# Changing an antibody Fv against exosome complex component RRP46

The target, exosome complex component RRP46: MALMDAGLPLHFLFCGVTCALNPDGHLTLDPNTKQQKESRAVLTFAIESTENKVLTVFSRGTYSTTELQQSIAVAQIAAQKIFTFYRDSVRRRYSKS

The starting Fv, numbered sequentially along each chain: VH: QVQLVQSGAEVKKPGSSVKVSCKASGGSYKLLAISWVRQAPGQGLEWMGWIFPNFDLENYAQKFQGRVIITADESSNTAYMELNSLKSEDTAVYYCAKLKLLYEYGPGFRAYLLMDIWGQGTMVTVSS VL: DIVLTQTPLSLPVSLGDQASISCRSSQSLLTSNGNNYLHWYLQKPGQSPKLLIYKVSDRYSGVPDRFSGSGSGTDFTLKISRVEAEDLGVYFCSQSLSYQTFTFGAGTKLELK

Every structure and every shift in binding described here is a computed prediction, not a measurement.

## VH Y105Q

VH Tyr105, in CDR-H3, has no steady contact with the target in the starting design, the first parent. Does replacing it with glutamine compromise binding?

No, predicted binding is intact, and the parent stays. Gln105 finds no steady partner either, although VL Gln100 gains a hydrogen bond to the backbone of target Gln80. The ring probably contributes little in this setting.

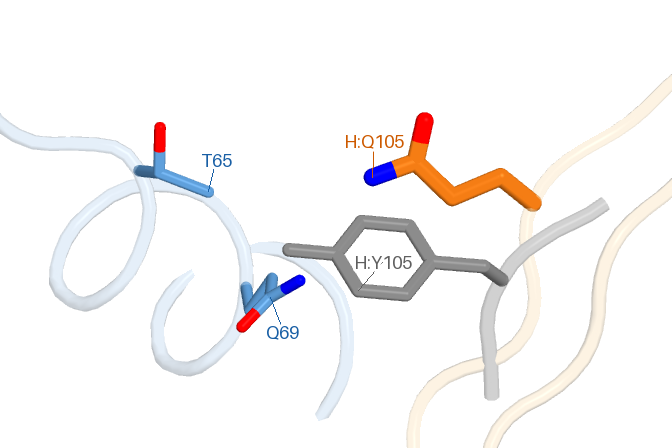
VH Y105Q near target Thr65 and Gln69, with the old side chain gray, the new one orange and target residues blue. The close-ups each come from a single predicted structure, whose polar contacts are dashed; the description keeps to bonds found in a majority of the models.

## VH F55L / VL Q100D

VH Phe55, in CDR-H2, rests against target Leu27 and Val74. VL Gln100, in CDR-L3, lies against target Gln80 and hydrogen-bonds to it through its own backbone. What is the net effect of changing them to leucine and aspartate?

Essentially none is predicted, so neither change is kept. The smaller Leu55 reaches only Val74, while Asp100 stays against Gln80 and trades the backbone bond for a hydrogen bond to target Thr84. The changes may each be mild, or they may offset one another.

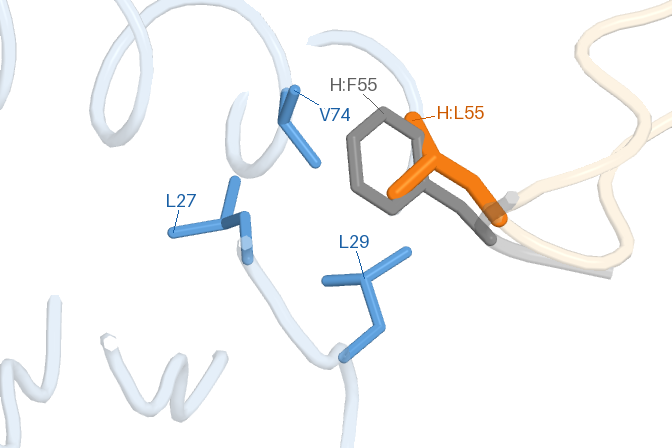
VH F55L with target Leu27, Leu29 and Val74.

## VH F52S / VL Y99T

VH Phe52, in CDR-H2, covers target Ile77. VL Tyr99, in CDR-L3, spans target Gln76, Ile77 and Gln80, its backbone bonding to Gln80. Is binding diminished in the mutant with serine and threonine here?

Yes, predicted binding is greatly diminished, and the parent stays. The mutant cannot be placed reliably on the target, so its contacts are unknown. Swapping two rings for small polar groups plausibly strips the nonpolar cover from Ile77, but neither change can be blamed alone.

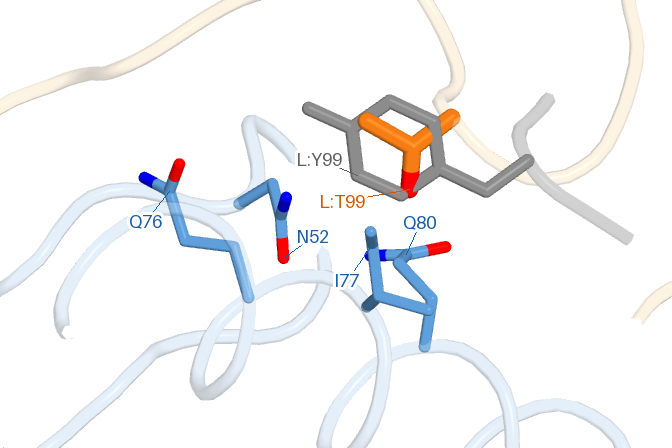
VL Y99T with target Asn52, Gln76, Ile77 and Gln80.

## VL Y99L

VL Tyr99, lying across target Gln76, Ile77 and Gln80, now becomes leucine. Would you estimate that this improves, impairs or maintains binding?

It is expected to maintain binding, and tyrosine stays in the parent. Leu99 still meets Gln76 and Ile77 but lets go of Gln80, as does the backbone hydrogen bond from VL Gln100. A sizeable hydrophobic side chain therefore seems sufficient here, with or without a ring.

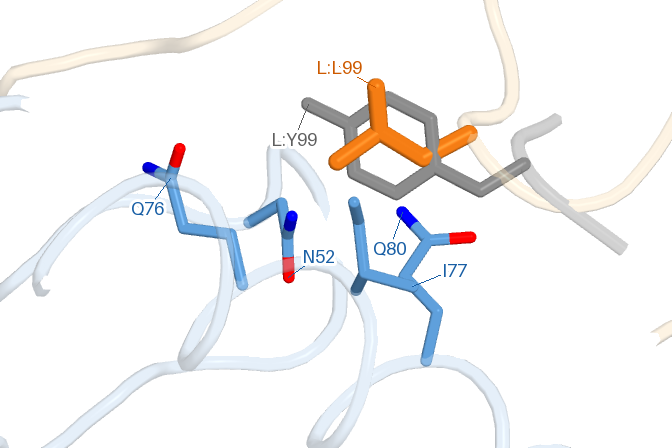
VL Y99L with target Asn52, Gln76, Ile77 and Gln80.

## VH R110Y

VH Arg110, in CDR-H3, donates a hydrogen bond to the backbone of Glu51 in a target loop. In the model, does tyrosine here tighten or loosen the complex?

Neither; modelled binding is about the same, and the change is not kept. Tyr110 leans on target Glu51 and Lys53, while VL Gln100 bonds to the backbone of target Gln80 instead of using its own backbone. Ring packing may compensate for the arginine's bond, and the positive charge appears dispensable.

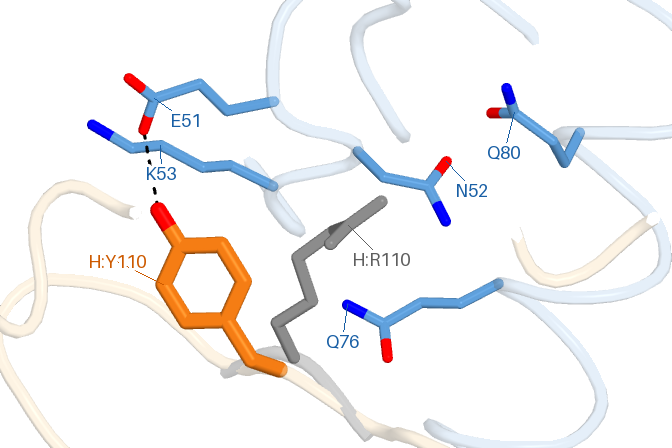
VH R110Y with target Glu51, Asn52, Lys53, Gln76 and Gln80.

## VH F109L/A111T

Both CDR-H3 residues hydrogen-bond to target Gln76 through their backbones, and VH Ala111 also sits against target Ala73. Leucine at 109 with threonine at 111: keep or toss, binding-wise?

Either would do, as predicted binding hardly moves, and the parent stays. Both backbone bonds survive. Leu109 adds packing and a backbone-to-backbone bond with target Val54, Thr111 exchanges the Ala73 contact for another bond to Gln76, and VL Ser98 bonds to target Gln80. The extra hydrogen bonds bring no evident benefit, perhaps because polar groups must give up water to form them.

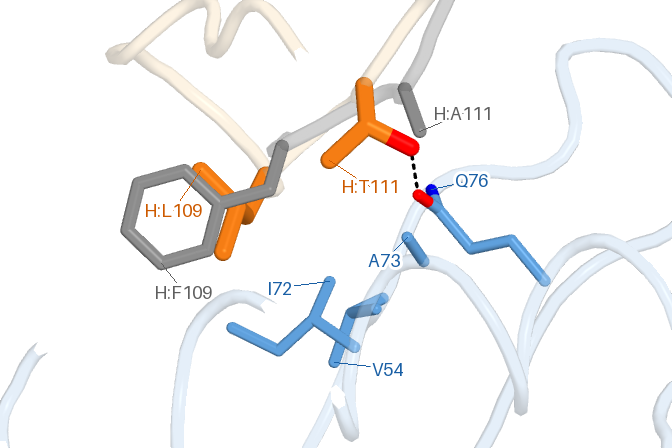
VH F109L/A111T with target Val54, Ile72, Ala73 and Gln76.

## VH L57M/F109A

VH Leu57, in CDR-H2, touches target Val74, while VH Phe109 holds target Gln76 through its backbone. Do methionine at 57 and alanine at 109 compromise binding?

No, computed binding holds level, and the parent is retained. Met57 leaves Val74 for target Leu29, Ile77 and Ala78, and Ala109 keeps the backbone bond, which evidently needs no ring. Hydrogen bonds from VH Arg110 to target Glu51 and from VL Gln100 to target Gln80 disappear, possibly offsetting the broader packing.

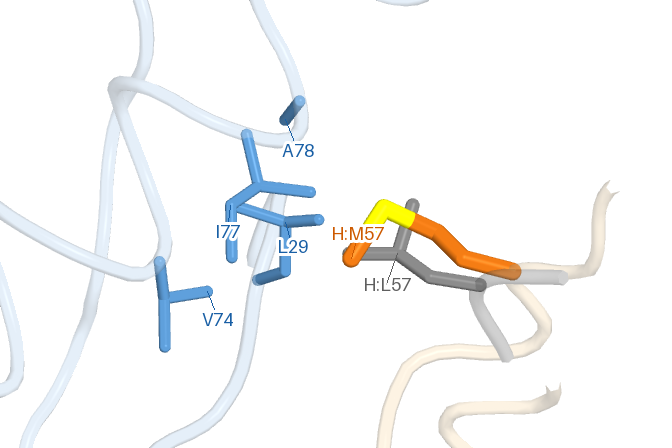
VH L57M with target Leu29, Val74, Ile77 and Ala78.

## VH F109G

Glycine removes the entire side chain of VH Phe109, whose backbone bonds to target Gln76. What is the net effect on binding?

A net gain is predicted, and this mutant becomes the parent. Gly109 keeps the bond while the Fv shifts on the target: VH Leu101 now reaches target Ile77, and VH Arg110 loses its bond to target Glu51. Glycine allows backbone angles that other residues disfavor, which may let CDR-H3 settle better against the helix. That would fit the lack of gain with leucine or alanine, though both came with other changes.

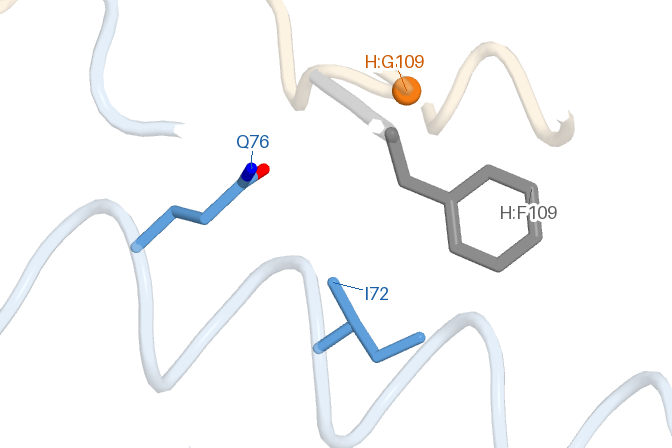
VH F109G with target Ile72 and Gln76.

## VH L101I / VL S98R

VH Leu101, in CDR-H3, nestles against target Ala73 and Ile77, one helical turn apart. VL Ser98, in CDR-L3, only grazes target Gln80. Is binding diminished with isoleucine and arginine in their places?

Yes, severely so in the prediction, and both changes are dropped. No dependable bound arrangement emerges to explain why. Isoleucine branches closer to the backbone and may fit the helix poorly, or the long, charged arginine may crowd the interface; this mutant cannot separate the two.

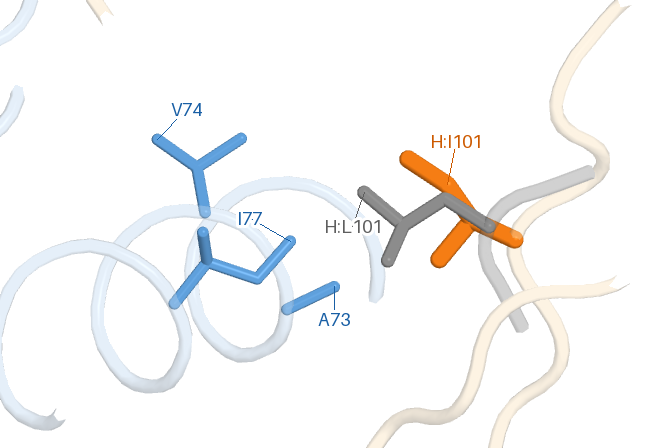
VH L101I with target Ala73, Val74 and Ile77.

## VH F55L/G108F

In this parent, VH Phe55 contacts target Leu27, Leu29 and Val74, and VH Gly108, in CDR-H3, just brushes target Lys53. Are leucine at 55 and phenylalanine at 108 likely to improve, impair or maintain binding?

They are predicted to maintain it, leaving the parent as it is. Leu55 retains only Val74, while Phe108 lies against Lys53, whose long hydrocarbon stem can suit a ring. Packing gained at one site may balance packing lost at the other, or both effects may be small.

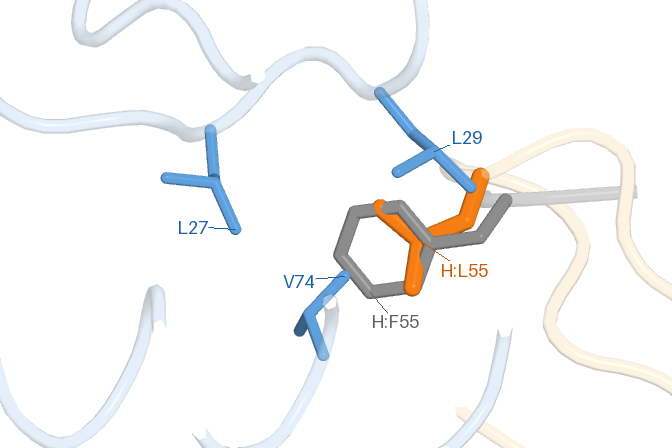
VH F55L with target Leu27, Leu29 and Val74.

## VH L101V

VH Leu101, which bridges target Ala73 and Ile77, is shortened to valine. Does the modelled complex tighten or loosen?

It loosens greatly in the model, so leucine stays. Val101 touches Ala73 but falls short of Ile77. Because this change comes alone, the loss belongs to position 101. Being hydrophobic is apparently not enough here: the side chain also needs suitable reach and shape.

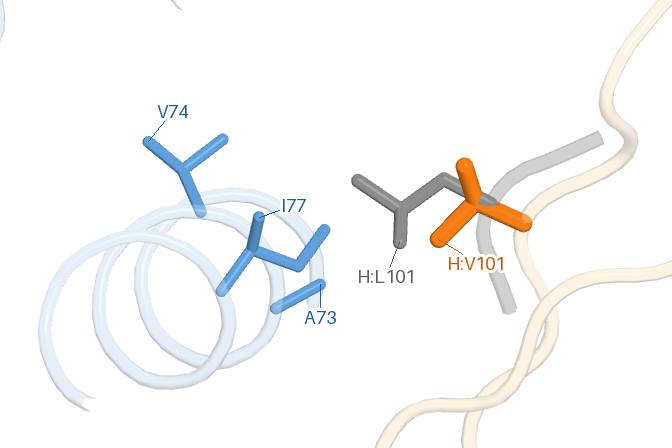
VH L101V with target Ala73, Val74 and Ile77.

## VH G108F / VL Q100L

VH Gly108 scarcely meets target Lys53, and VL Gln100 now rests on target Gln80 and Thr84. Phenylalanine and leucine in their places: keep or toss?

Keep; predicted binding improves, making this the new parent. Phe108 lies against Lys53, and Leu100 against target Gln80 and Lys81. VH Asn59 gains a hydrogen bond to Lys81, and VL Tyr99 reaches target Asn52. Meanwhile VH Leu57 loses contact with target Ala78, and VL Ser32 loses its backbone bond to target Glu51 and its bond to Lys53.

Both new side chains probably cover the carbon stems of polar target residues. The earlier neutral mutant containing Phe108 hints that Leu100 matters, but neither change is tested alone.

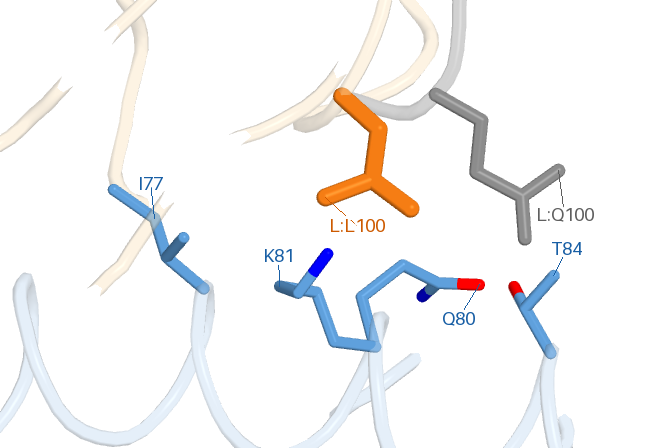
VL Q100L with target Ile77, Gln80, Lys81 and Thr84.

## VH L101V/Y105Q

VH Leu101 now contacts target Ala73, Val74 and Ile77, and VH Tyr105 has come to rest on target Gln69. Do valine at 101 and glutamine at 105 compromise binding?

Yes, computed binding is badly compromised, and the parent stays. Val101 only skims Ala73, and Gln105 hardly reaches Gln69. VH Tyr103 also loses Ala73, and VH Leu113 loses Ile77. Valine is the likely main cause, given its effect alone, although removing Tyr105 could add to the loss now that it has a partner.

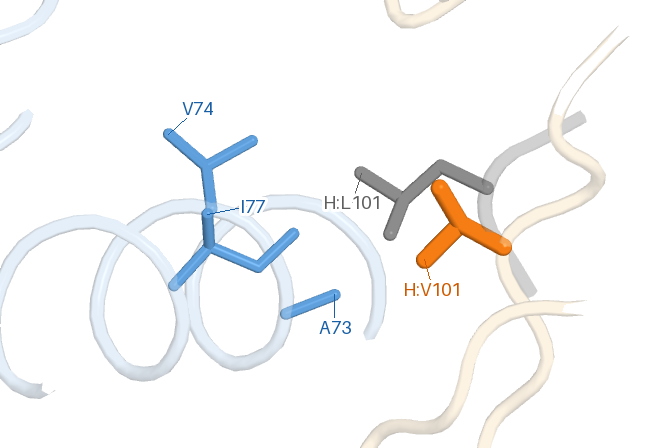
VH L101V with target Ala73, Val74 and Ile77.

## VH F55L/L113M

VH Phe55 covers target Leu27, Leu29 and Val74, and VH Leu113, in CDR-H3, presses on target Ile77. What is the net effect of leucine at 55 and methionine at 113?

The prediction is a net gain in binding, and both changes enter the parent. Leu55 keeps Leu27 and Val74, while Met113 makes only glancing contact with Ile77. These reduced contacts do not explain the gain. Leu55 appears in earlier neutral mutants, so the flexible methionine or the altered parent may matter, but the credit belongs to the pair.

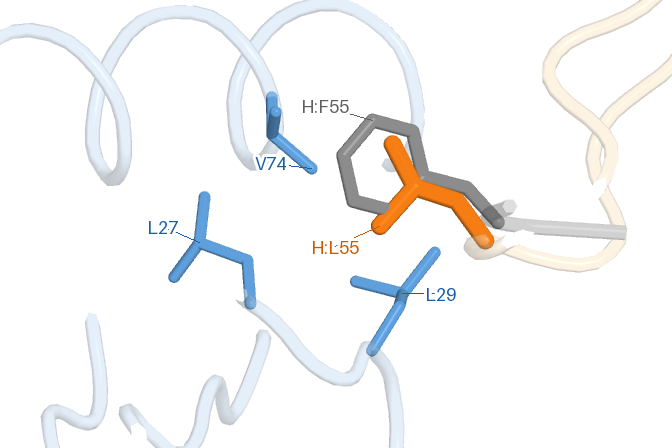
VH F55L with target Leu27, Leu29 and Val74.

## VH N59F/L101Y

VH Asn59, in CDR-H2, hydrogen-bonds to target Lys81, and VH Leu101 fits among target Ala73, Val74 and Ile77. Is binding diminished with phenylalanine at 59 and tyrosine at 101?

Yes, predicted binding falls steeply, and the mutant is set aside. Phe59 touches Lys81 but cannot make the hydrogen bond. Tyr101 meets target Gln70 and Val74, leaving Ala73 and Ile77, and VH Tyr103 loses Ala73 too. A new salt bridge from VH Glu58 to Lys81 and closer contact between VH Met113 and Ile77 do not compensate. Tyrosine may be too bulky for the leucine's niche, though the change at 59 could share the blame.

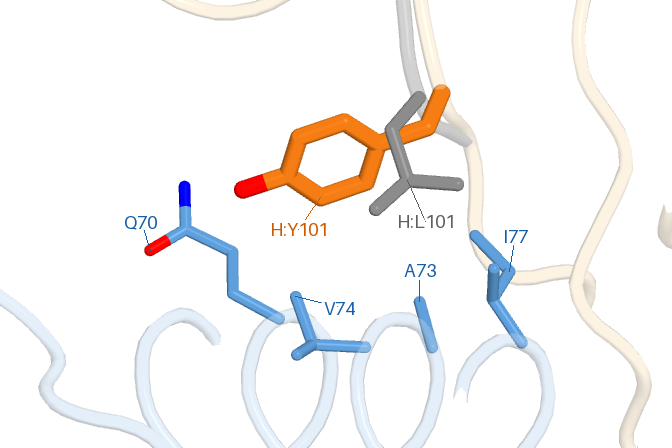
VH L101Y with target Gln70, Ala73, Val74 and Ile77.

## The resulting design

The best design carries VH F55L/G108F/F109G/L113M and VL Q100L. Its interface is modelled with confidence, and it is predicted to bind far better than the starting Fv.

Its sequence: VH: QVQLVQSGAEVKKPGSSVKVSCKASGGSYKLLAISWVRQAPGQGLEWMGWIFPNLDLENYAQKFQGRVIITADESSNTAYMELNSLKSEDTAVYYCAKLKLLYEYGPFGRAYMLMDIWGQGTMVTVSS VL: DIVLTQTPLSLPVSLGDQASISCRSSQSLLTSNGNNYLHWYLQKPGQSPKLLIYKVSDRYSGVPDRFSGSGSGTDFTLKISRVEAEDLGVYFCSQSLSYLTFTFGAGTKLELK

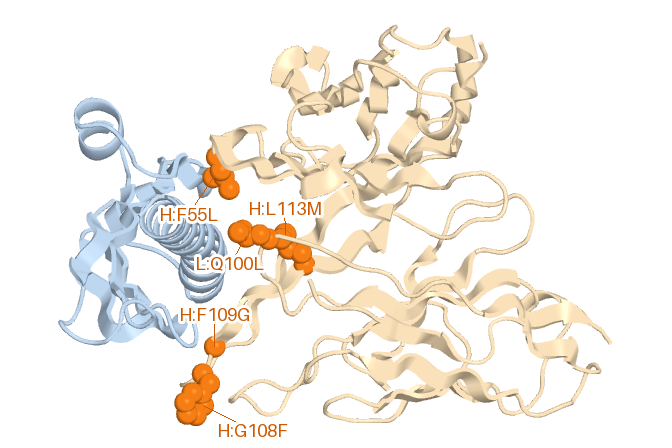
The whole final complex, with the target pale blue, the binder pale orange and side chains that differ from the start as orange spheres.

## What RRP46 wants from a binder

The predictions favor closely fitted nonpolar cover for the target helix at Ala73, Val74 and Ile77. Leucine at VH 101 is the clearest preference, since every mutant replacing it fares far worse, though only valine is tested alone. Around it, VH Trp50 covers Ile77, and VH Tyr103 and Ala111 meet Ala73. VL 99 accepts tyrosine or leucine, and leucines at VH 55 and 57 extend the cover to target Leu27 and Leu29.

They also favor glycine at VH 109, whose backbone joins that of VH Ala111 in holding target Gln76. Hydrophobic VH Phe108 and VL Leu100 are favored together, against target Lys53, Gln80 and Lys81, as is VH Met113 paired with VH Leu55. Hydrogen bonds from VH Glu58 and Asn59 to target Lys81, and from VL Ser32 to target Glu51, complete the interface.

The predictions argue against shortening VH 101, and they make early branching or a bulky ring there suspect. They also discourage putting small polar residues at both VH 52 and VL 99, and relying on extra hydrogen bonds or a salt bridge in place of a good fit around target Ile77.